# Mutating a minibinder against a cupredoxin

The target, a cupredoxin family copper-binding protein from the Terrabacteria group: MVLLAGCRAPAPTPTPQPSPTATLAPTPGPSPTAAPTSPPTPAPSAQQVSIEGFAFSPQTITVARGTTVVLTNKDAVPHTVTSDDSVFDSGSLAQGATYSYIFDQSGTFTYYCAFHPYMKGTVIVQ

The starting design, a 70-residue minibinder: SGKSIEELYEEYKEELEELLKRFGDDKKLRDVYTGMLMHYEYVQENPKLRENFREFLKWLKDFIEEYKNR

This is the structural model for those sequences.
């Protein structure tokens, strides 16, 4: 709005049609919708693990090399994703936070929550 | 045992605090102590997690015993 000199009149207002003032929030979705000619294939893809109820779910996953595993803390208390072999460590994850790790090496990788070490998970990478 | 989760919590909290006097720089011990405090507080507001907390306490008993033997 570049007009600084208001006019001032206390004009009756109209009902504010509150246009919801569009904050110029960028409208997400910059792309005009092309026809969905090819749904995106999630195959390269992330594998999801939830941290909820003081457990990792699924507790054991098997993925291909190069897969990203994304862990999301859904509990209201913090958790960690800490590998037994010190290959990865998320640090403290608050509620809603995520941690992602790309598994490039074949093997079996176990992990736990450092605050609640009875919580254990496993990623098998083929 | 017949102890409630509240009774076990208080007992194990005291044991962990005594261990922290001996092993105060041990990160694993501090993390587990902090985790127990947060877990208990959350369970009090989320009663459906009481059995999960009892399972944590069973694990915690063995954890405490391991440190006592160091």
């Amino acid at each position: 709005m570049v007009l600084l000199a208001g006019c001032r009149a206390p004009a009756p207002t109209p009902t504010p049609q509150p246009s919801p003032t569009a904050t110029l929030a960028p409208t997400p979705g910059p792309s005009p919708t092309a026809a969905p000619t090819s749904p995106p294939t999630p195959a390269p893809s992330a594998q999801q693990v939830s941290i909820e109820g003081f457990a990792f779910s699924p507790q054991t996953i098997t993925v291909a090399r190069g897969t990203t595993v994304v862990l999301t803390n859904k509990d209201a208390v913090p958790h960690t994703v800490t590998s037994d072999d010190s290959v990865f460590d998320s640090g403290s994850l608050a509620q809603g936070a995520t941690y992602s790790y790309i598994f490039d090496q074949s093997g079996t990788f176990t992990y736990y929550c450092a605050f609640h070490p009875y919580m254990k998970g496993t990623v098998i990478v083929q | 045992s017949g102890k409630s989760i509240e009774e076990l919590y208080e007992e194990y909290k005291e044991e962990l605090e005594e261990l922290l006097k001996r092993f105060g720089d041990d990160k694993k011990l501090r993390d587990v102590y902090t985790g127990m405090l947060m877990h208990y507080e959350y369970v009090q507001e989320n009663p459906k997690l009481r059995e999960n907390f009892r399972e944590f306490l069973k694990w915690l008993k063995d954890f405490i015993e391991e440190y006592k033997n160091r």

The site was built entirely from target loops: G53 and F54, D75 to P78, and A114 to Y118. It was largely aromatic and hydrophobic, with polar groups available on H116, Y118 and the backbone. The binder met it with helices 2 and 3.

All structures and effects on binding described here were computed, not measured. Each mutant was made from the best design so far and compared with it, and its mutations were discarded unless noted.

## 1. D31N + M36L + Y42I

Predicted affinity increased. In helix 2, N31 kept the aspartate's contact with target F115, without the charge, while position 36 had no steady contact either way. The smaller I42 still touched target F54 but let go of A76 and V77. The hydrogen bond to target Y118 passed from binder N52 to H39, and binder E55 settled against that tyrosine. No single mutation could be credited, and all three were carried forward.

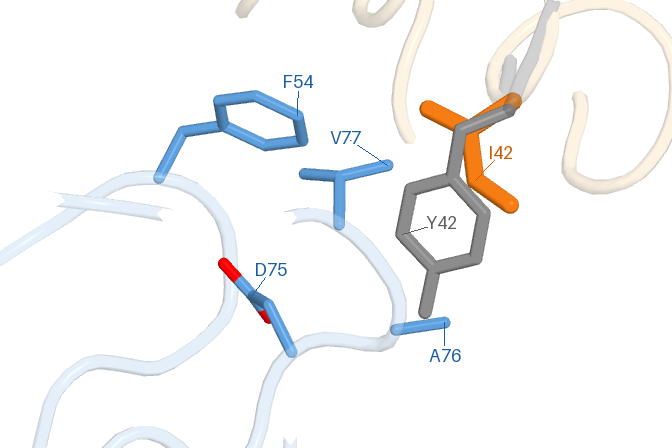
Y42I beside target F54, D75, A76 and V77, with the old side chain gray, the new one orange and target residues blue. Throughout, dashed lines are the polar contacts of just the one model drawn; only those that persist from model to model count as bonds in the text.

## 2. M38L + H39L + E55S

This mutant was expected to be a much weaker binder. In helix 2, M38 had spanned target V77, P78 and F115, whereas leucine reached only V77. L39 stayed against target F54 and H116 but could not hydrogen-bond to Y118, and S55, in helix 3, lost touch with Y118 too. Both reach and polar pairing probably mattered.

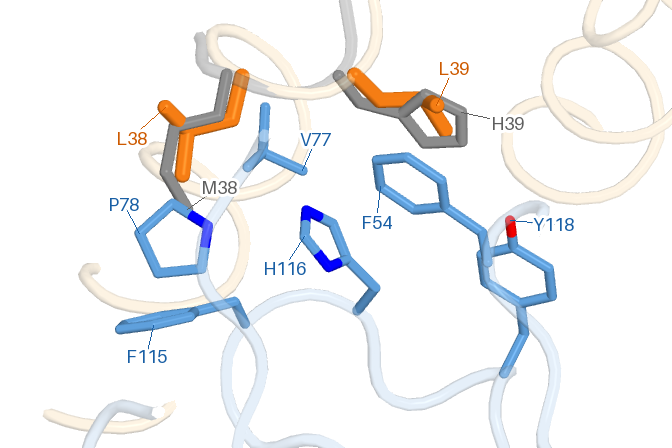
M38L + H39L with target F54, V77, P78, F115, H116 and Y118.

## 3. H39N + N52G + F56V

Predicted affinity fell sharply, and the binder had no reliable placement. In helix 3, glycine removed the side chain of N52, which had hydrogen-bonded to the backbone of target G53. Valine replaced a ring that had lain against target H116 and Y118. With position 39 also shortened, several supports were probably lost at once.

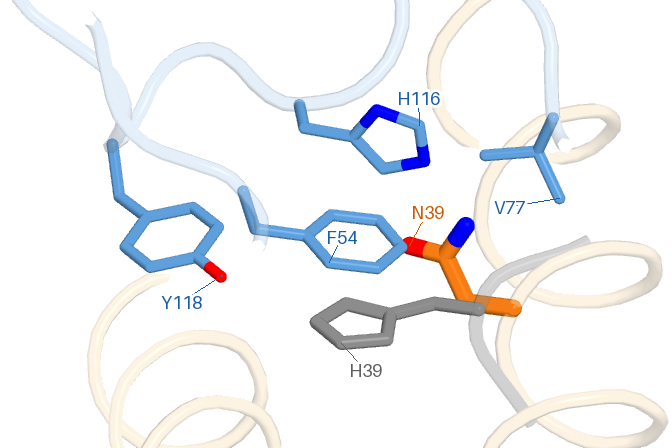
H39N, laid onto the earlier pose, with target F54, V77, H116 and Y118.

## 4. H39V + W59Y

A far weaker binder was predicted, with no dependable model of the complex. Valine could not reproduce the hydrogen bond from H39 to target Y118, and tyrosine offered less ring surface than W59, in helix 3, had laid over target P117 and Y118. Either change might have been responsible.

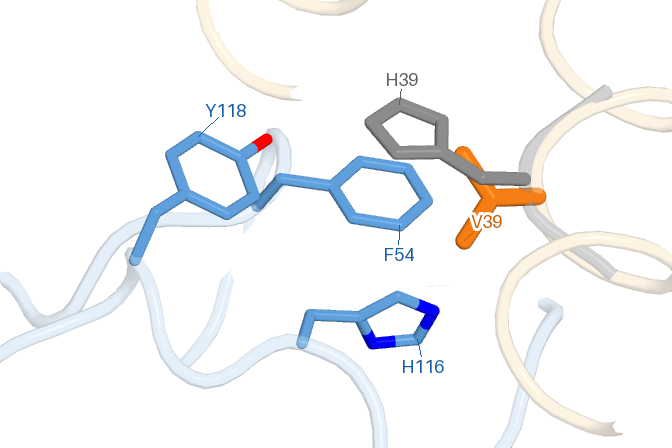
H39V, laid onto the earlier pose, near target F54, H116 and Y118.

## 5. H39R + F56W

The pair caused a large decrease in predicted affinity. Both mutations put larger side chains where the originals had touched target H116 and Y118. Crowding was a plausible cause, but the binding geometry was too uncertain to show it.

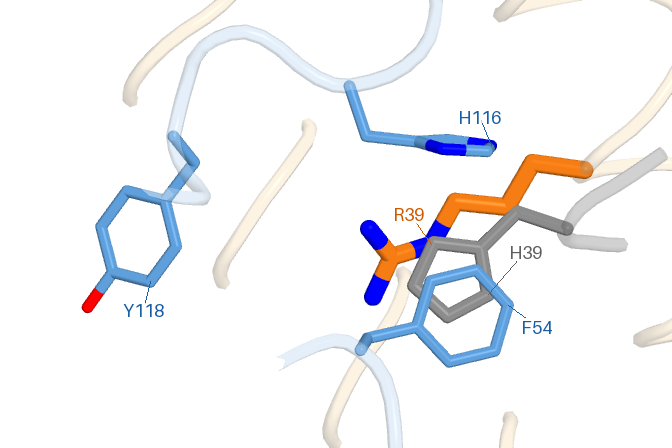
H39R alongside target F54, H116 and Y118.

## 6. N31T + N52Y + E55K

Here the expected binding was much weaker. T31 touched target A114 as well as F115, and K55 stayed against target Y118. Y52 leaned on target G53 and F54 but gave up the asparagine's backbone hydrogen bond. The hydrogen bonds from binder G35 to target H116 and from binder H39 to target Y118 also disappeared. The added packing apparently did not repay these polar losses.

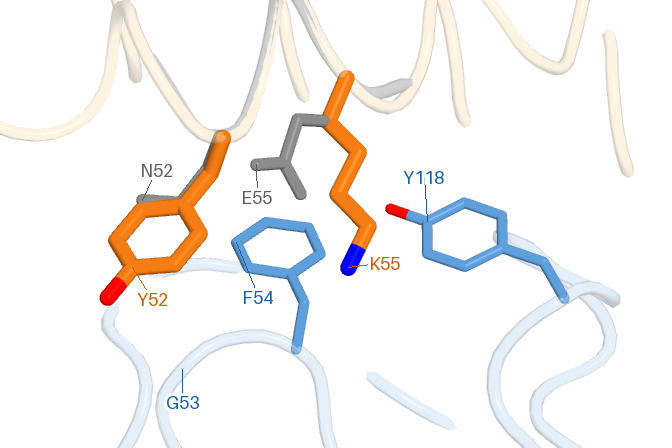
N52Y + E55K with target G53, F54 and Y118, the old binder laid onto the new pose.

## 7. N31D + F56Y

Predicted affinity dropped steeply. D31 still touched target F115, and Y56 still met target H116 and Y118, but binder H39 lost its hydrogen bond to Y118. The added hydroxyl may have disturbed that pairing, or the restored charge at 31 may have been costly. The contacts alone barely accounted for so large a drop.

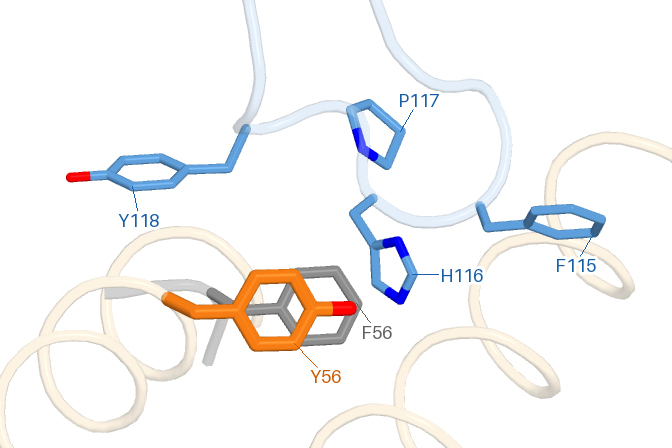
F56Y facing target F115, H116, P117 and Y118.

## 8. M38I + H39L

This combination was expected to bind far more weakly, and the binder shifted on the site. I38 retained only target P78, while L39 lay against target F54 and V77, away from H116 and Y118. Binder G35 lost its backbone hydrogen bond to target H116, and binder N31 and I42 came off target F115 and F54, respectively. These branched hydrocarbons seemed unable to hold helix 2 in place.

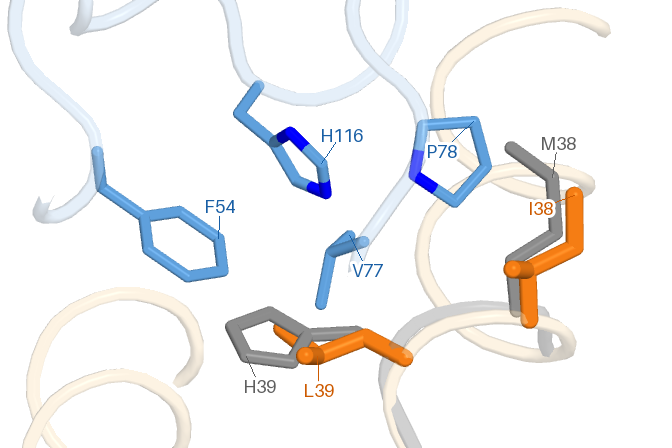
M38I + H39L with target F54, V77, P78 and H116, the old binder laid onto the new pose.

## 9. N31D + E55S + F56Q

Predicted affinity decreased. D31 stayed on target F115, but S55 left Y118, and Q56 kept Y118 while losing H116. Binder H39 also stopped packing against target H116, which probably left that ring less well covered. Binder N52 regained its hydrogen bond to target Y118, perhaps one reason the loss was milder than in mutant 7.

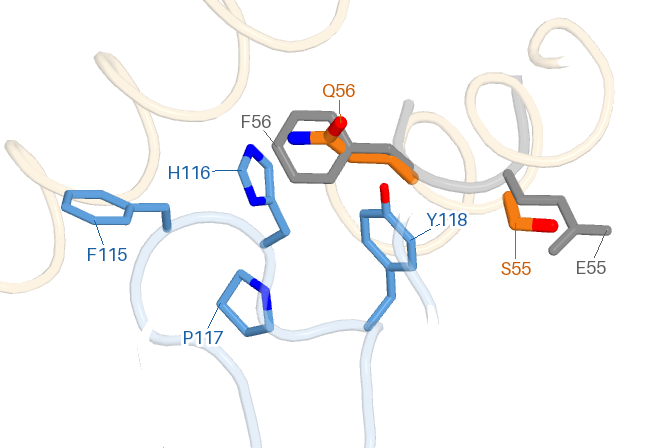
E55S + F56Q near target F115, H116, P117 and Y118.

## 10. H39M + F56V

The modelled result was a much weaker binder that found no convincing position. Methionine lacked the histidine's capacity to pair with target Y118, and valine was probably too short to cover target H116 and Y118 as phenylalanine had.

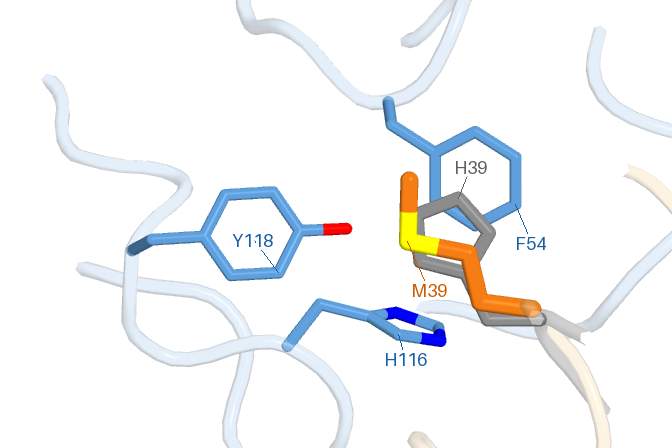
H39M next to target F54, H116 and Y118.

## 11. V32L + M38Q + E55W

A large fall in predicted affinity followed, and the complex could not be placed with confidence. Glutamine put a polar amide where methionine had met the hydrophobic target residues V77, P78 and F115. L32, in helix 2, and W55 added bulk at positions that had touched target P117 and Y118, respectively. Any of these could have spoiled the fit.

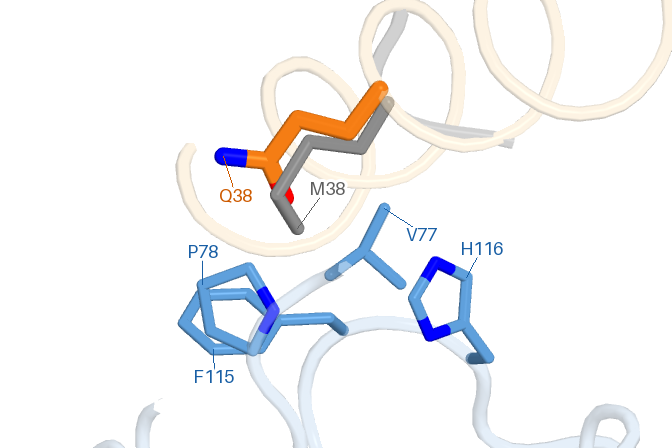
M38Q, laid onto the earlier pose, with target V77, P78, F115 and H116.

## 12. M38L + F56R

Binding was predicted to weaken greatly. L38 touched target V77 and P78 but again missed F115, and R56 kept target Y118 but not H116. Binder H39, L49 and E55 also lost their packing against target H116, F54 and Y118, respectively. The aromatic part of the site appeared to have loosened broadly.

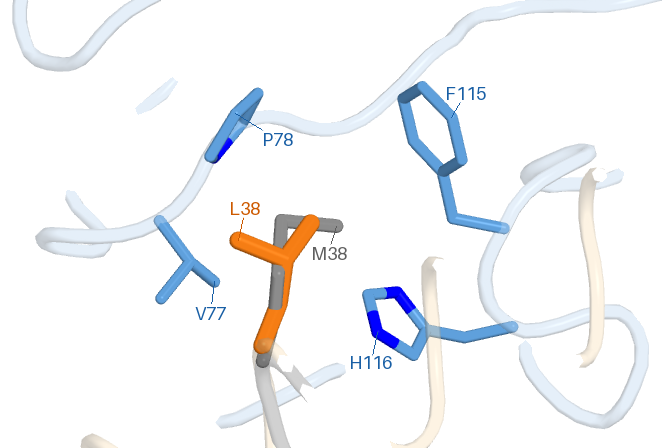
M38L beside target V77, P78, F115 and H116.

## 13. L16M + H39D

This mutant was expected to be a stronger binder. Position 16, in helix 1, made no steady target contact before or after. D39 nestled against target F54, V77 and H116, and hydrogen-bonded to H116 in place of Y118. A carboxylate is a good partner for a histidine NH, so D39 was the likelier cause, although it was never tested alone.

Binder K28, I42 and N52 gained packing against target P117, A76 and G53, respectively. Binder N31 moved from target F115 to A114, M38 left target V77, and G35 lost its backbone hydrogen bond. Both mutations were carried forward.

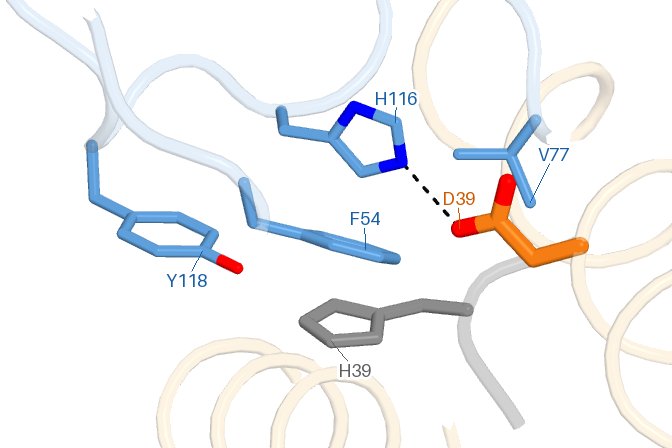
H39D with target F54, V77, H116 and Y118.

## 14. D39N + F56I

Predicted affinity decreased sharply, leaving no trustworthy pose. Asparagine kept the aspartate's size but removed the charge beside target H116. Isoleucine replaced a ring that by now touched target F54, H116 and Y118. The loss of charge and the loss of the ring could not be told apart.

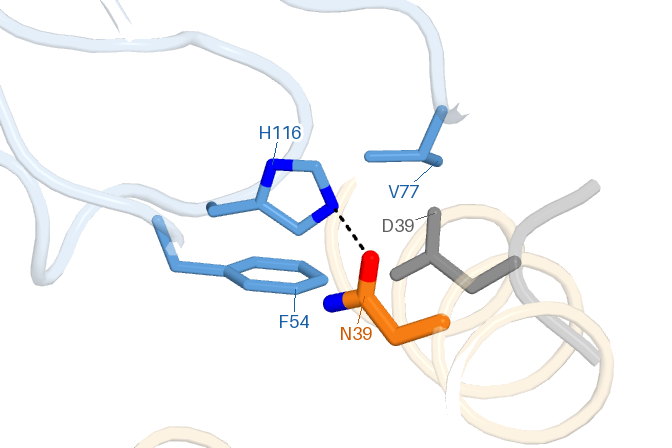
D39N near target F54, V77 and H116.

## 15. N31Q + L36M

Predicted affinity was essentially unchanged. Q31 touched target A114 just as N31 had, and position 36 still made no steady contact. Both positions seemed tolerant of conservative changes, but the best design so far stayed as it was.

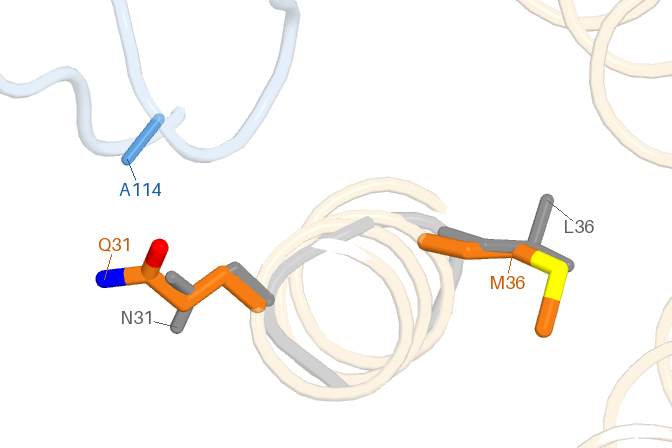
N31Q + L36M with target A114.

## 16. D39I + I42L

A much weaker binder was expected, and its position on the target was uncertain. I39 could not hydrogen-bond to target H116, and L42 changed the branching of a side chain that had rested on target A76 and V77. The polar loss was the more drastic chemical change, though neither mutation was isolated.

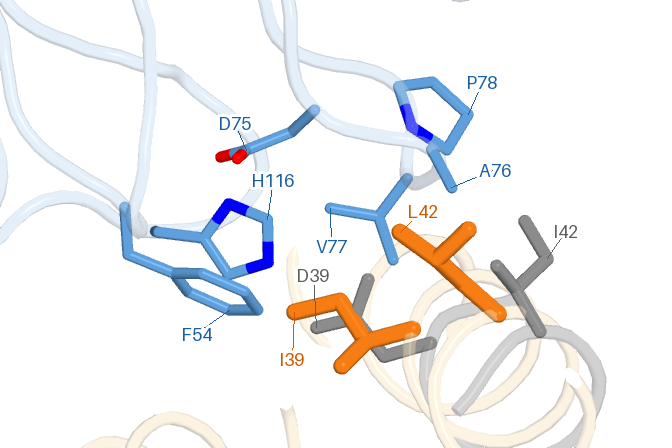
D39I + I42L, laid onto the earlier pose, with target F54, D75, A76, V77, P78 and H116.

## 17. N46F + N52S

These mutations lowered predicted affinity. In a binder loop, F46 made firm contact with target A76, which the asparagine had only grazed. The shorter S52 kept target F54 but lost both packing and the backbone hydrogen bond at target G53. That loss probably outweighed the new hydrophobic contact.

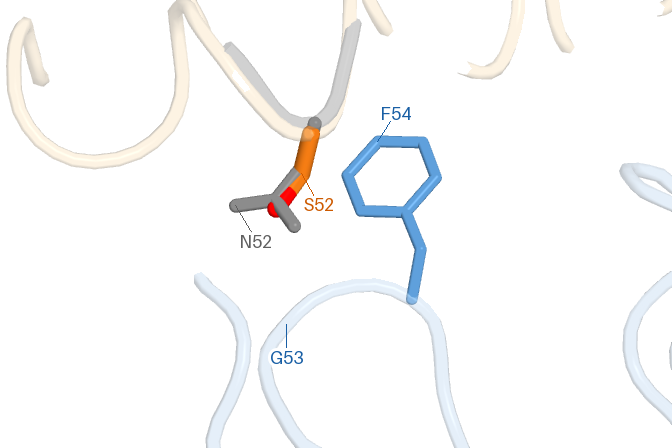
N52S beside target G53 and F54.

## 18. I42V + L49R

Expected affinity fell a long way. V42 preserved the contacts with target A76 and V77, but R49, in helix 3, only brushed A76, where leucine had rested. Binder N52 also lost its hydrogen bond to the backbone of target G53. A long, charged side chain may have unsettled this end of the helix.

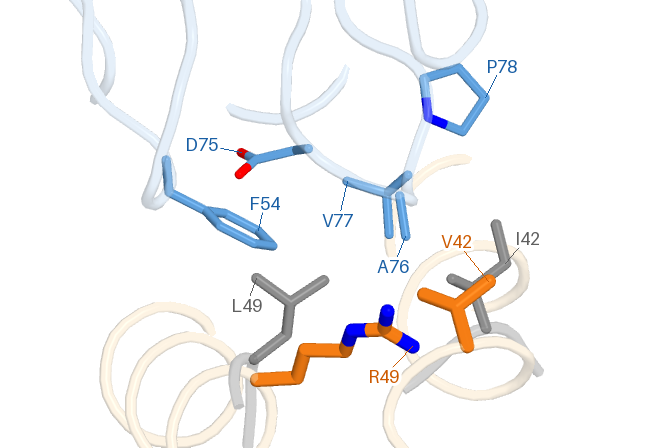
I42V + L49R with target F54, D75, A76, V77 and P78.

## The final design

The best design overall was mutant 13: SGKSIEELYEEYKEEMEELLKRFGDDKKLRNVYTGLLMDYEIVQENPKLRENFREFLKWLKDFIEEYKNR

It carried L16M + D31N + M36L + H39D + Y42I and was expected to be a much stronger binder than the starting design, with a confidently modelled interface.

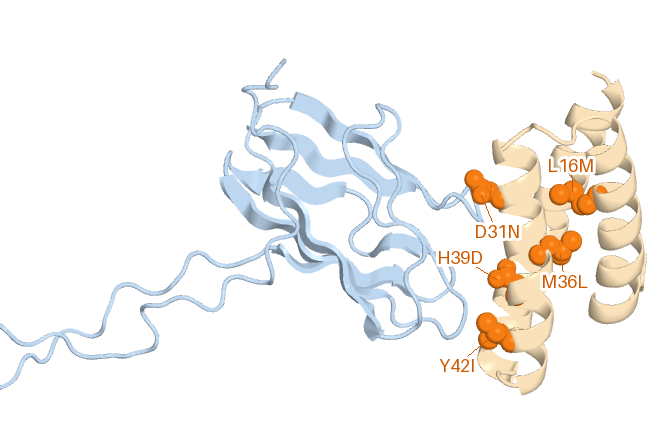
The final complex, with the target pale blue, the binder pale orange and side chains that differ from the start as orange spheres.

## What this target wants

Because mutations always came in groups, these preferences were inferred. The predictions favored a short carboxylate at binder position 39, hydrogen-bonded to target H116, and asparagine at 52, hydrogen-bonded to the backbone of target G53.

Around these, they favored hydrophobic side chains of particular shapes. Binder F56 lay against target F54, H116 and Y118, and W59 covered P117 and Y118. A flexible methionine at 38 reached target P78 and F115, while I42 and L49 covered the loop around target A76. Binder K28 and V32 flanked target P117, and either asparagine or glutamine served at 31.

The predictions argued against hydrophobic residues or arginine at 39, branched or polar replacements for M38, arginine at 49, and giving up the hydrogen bond at 52. They also favored leaving F56 alone, since every mutant that replaced it, even with another aromatic residue, was expected to be a weaker binder.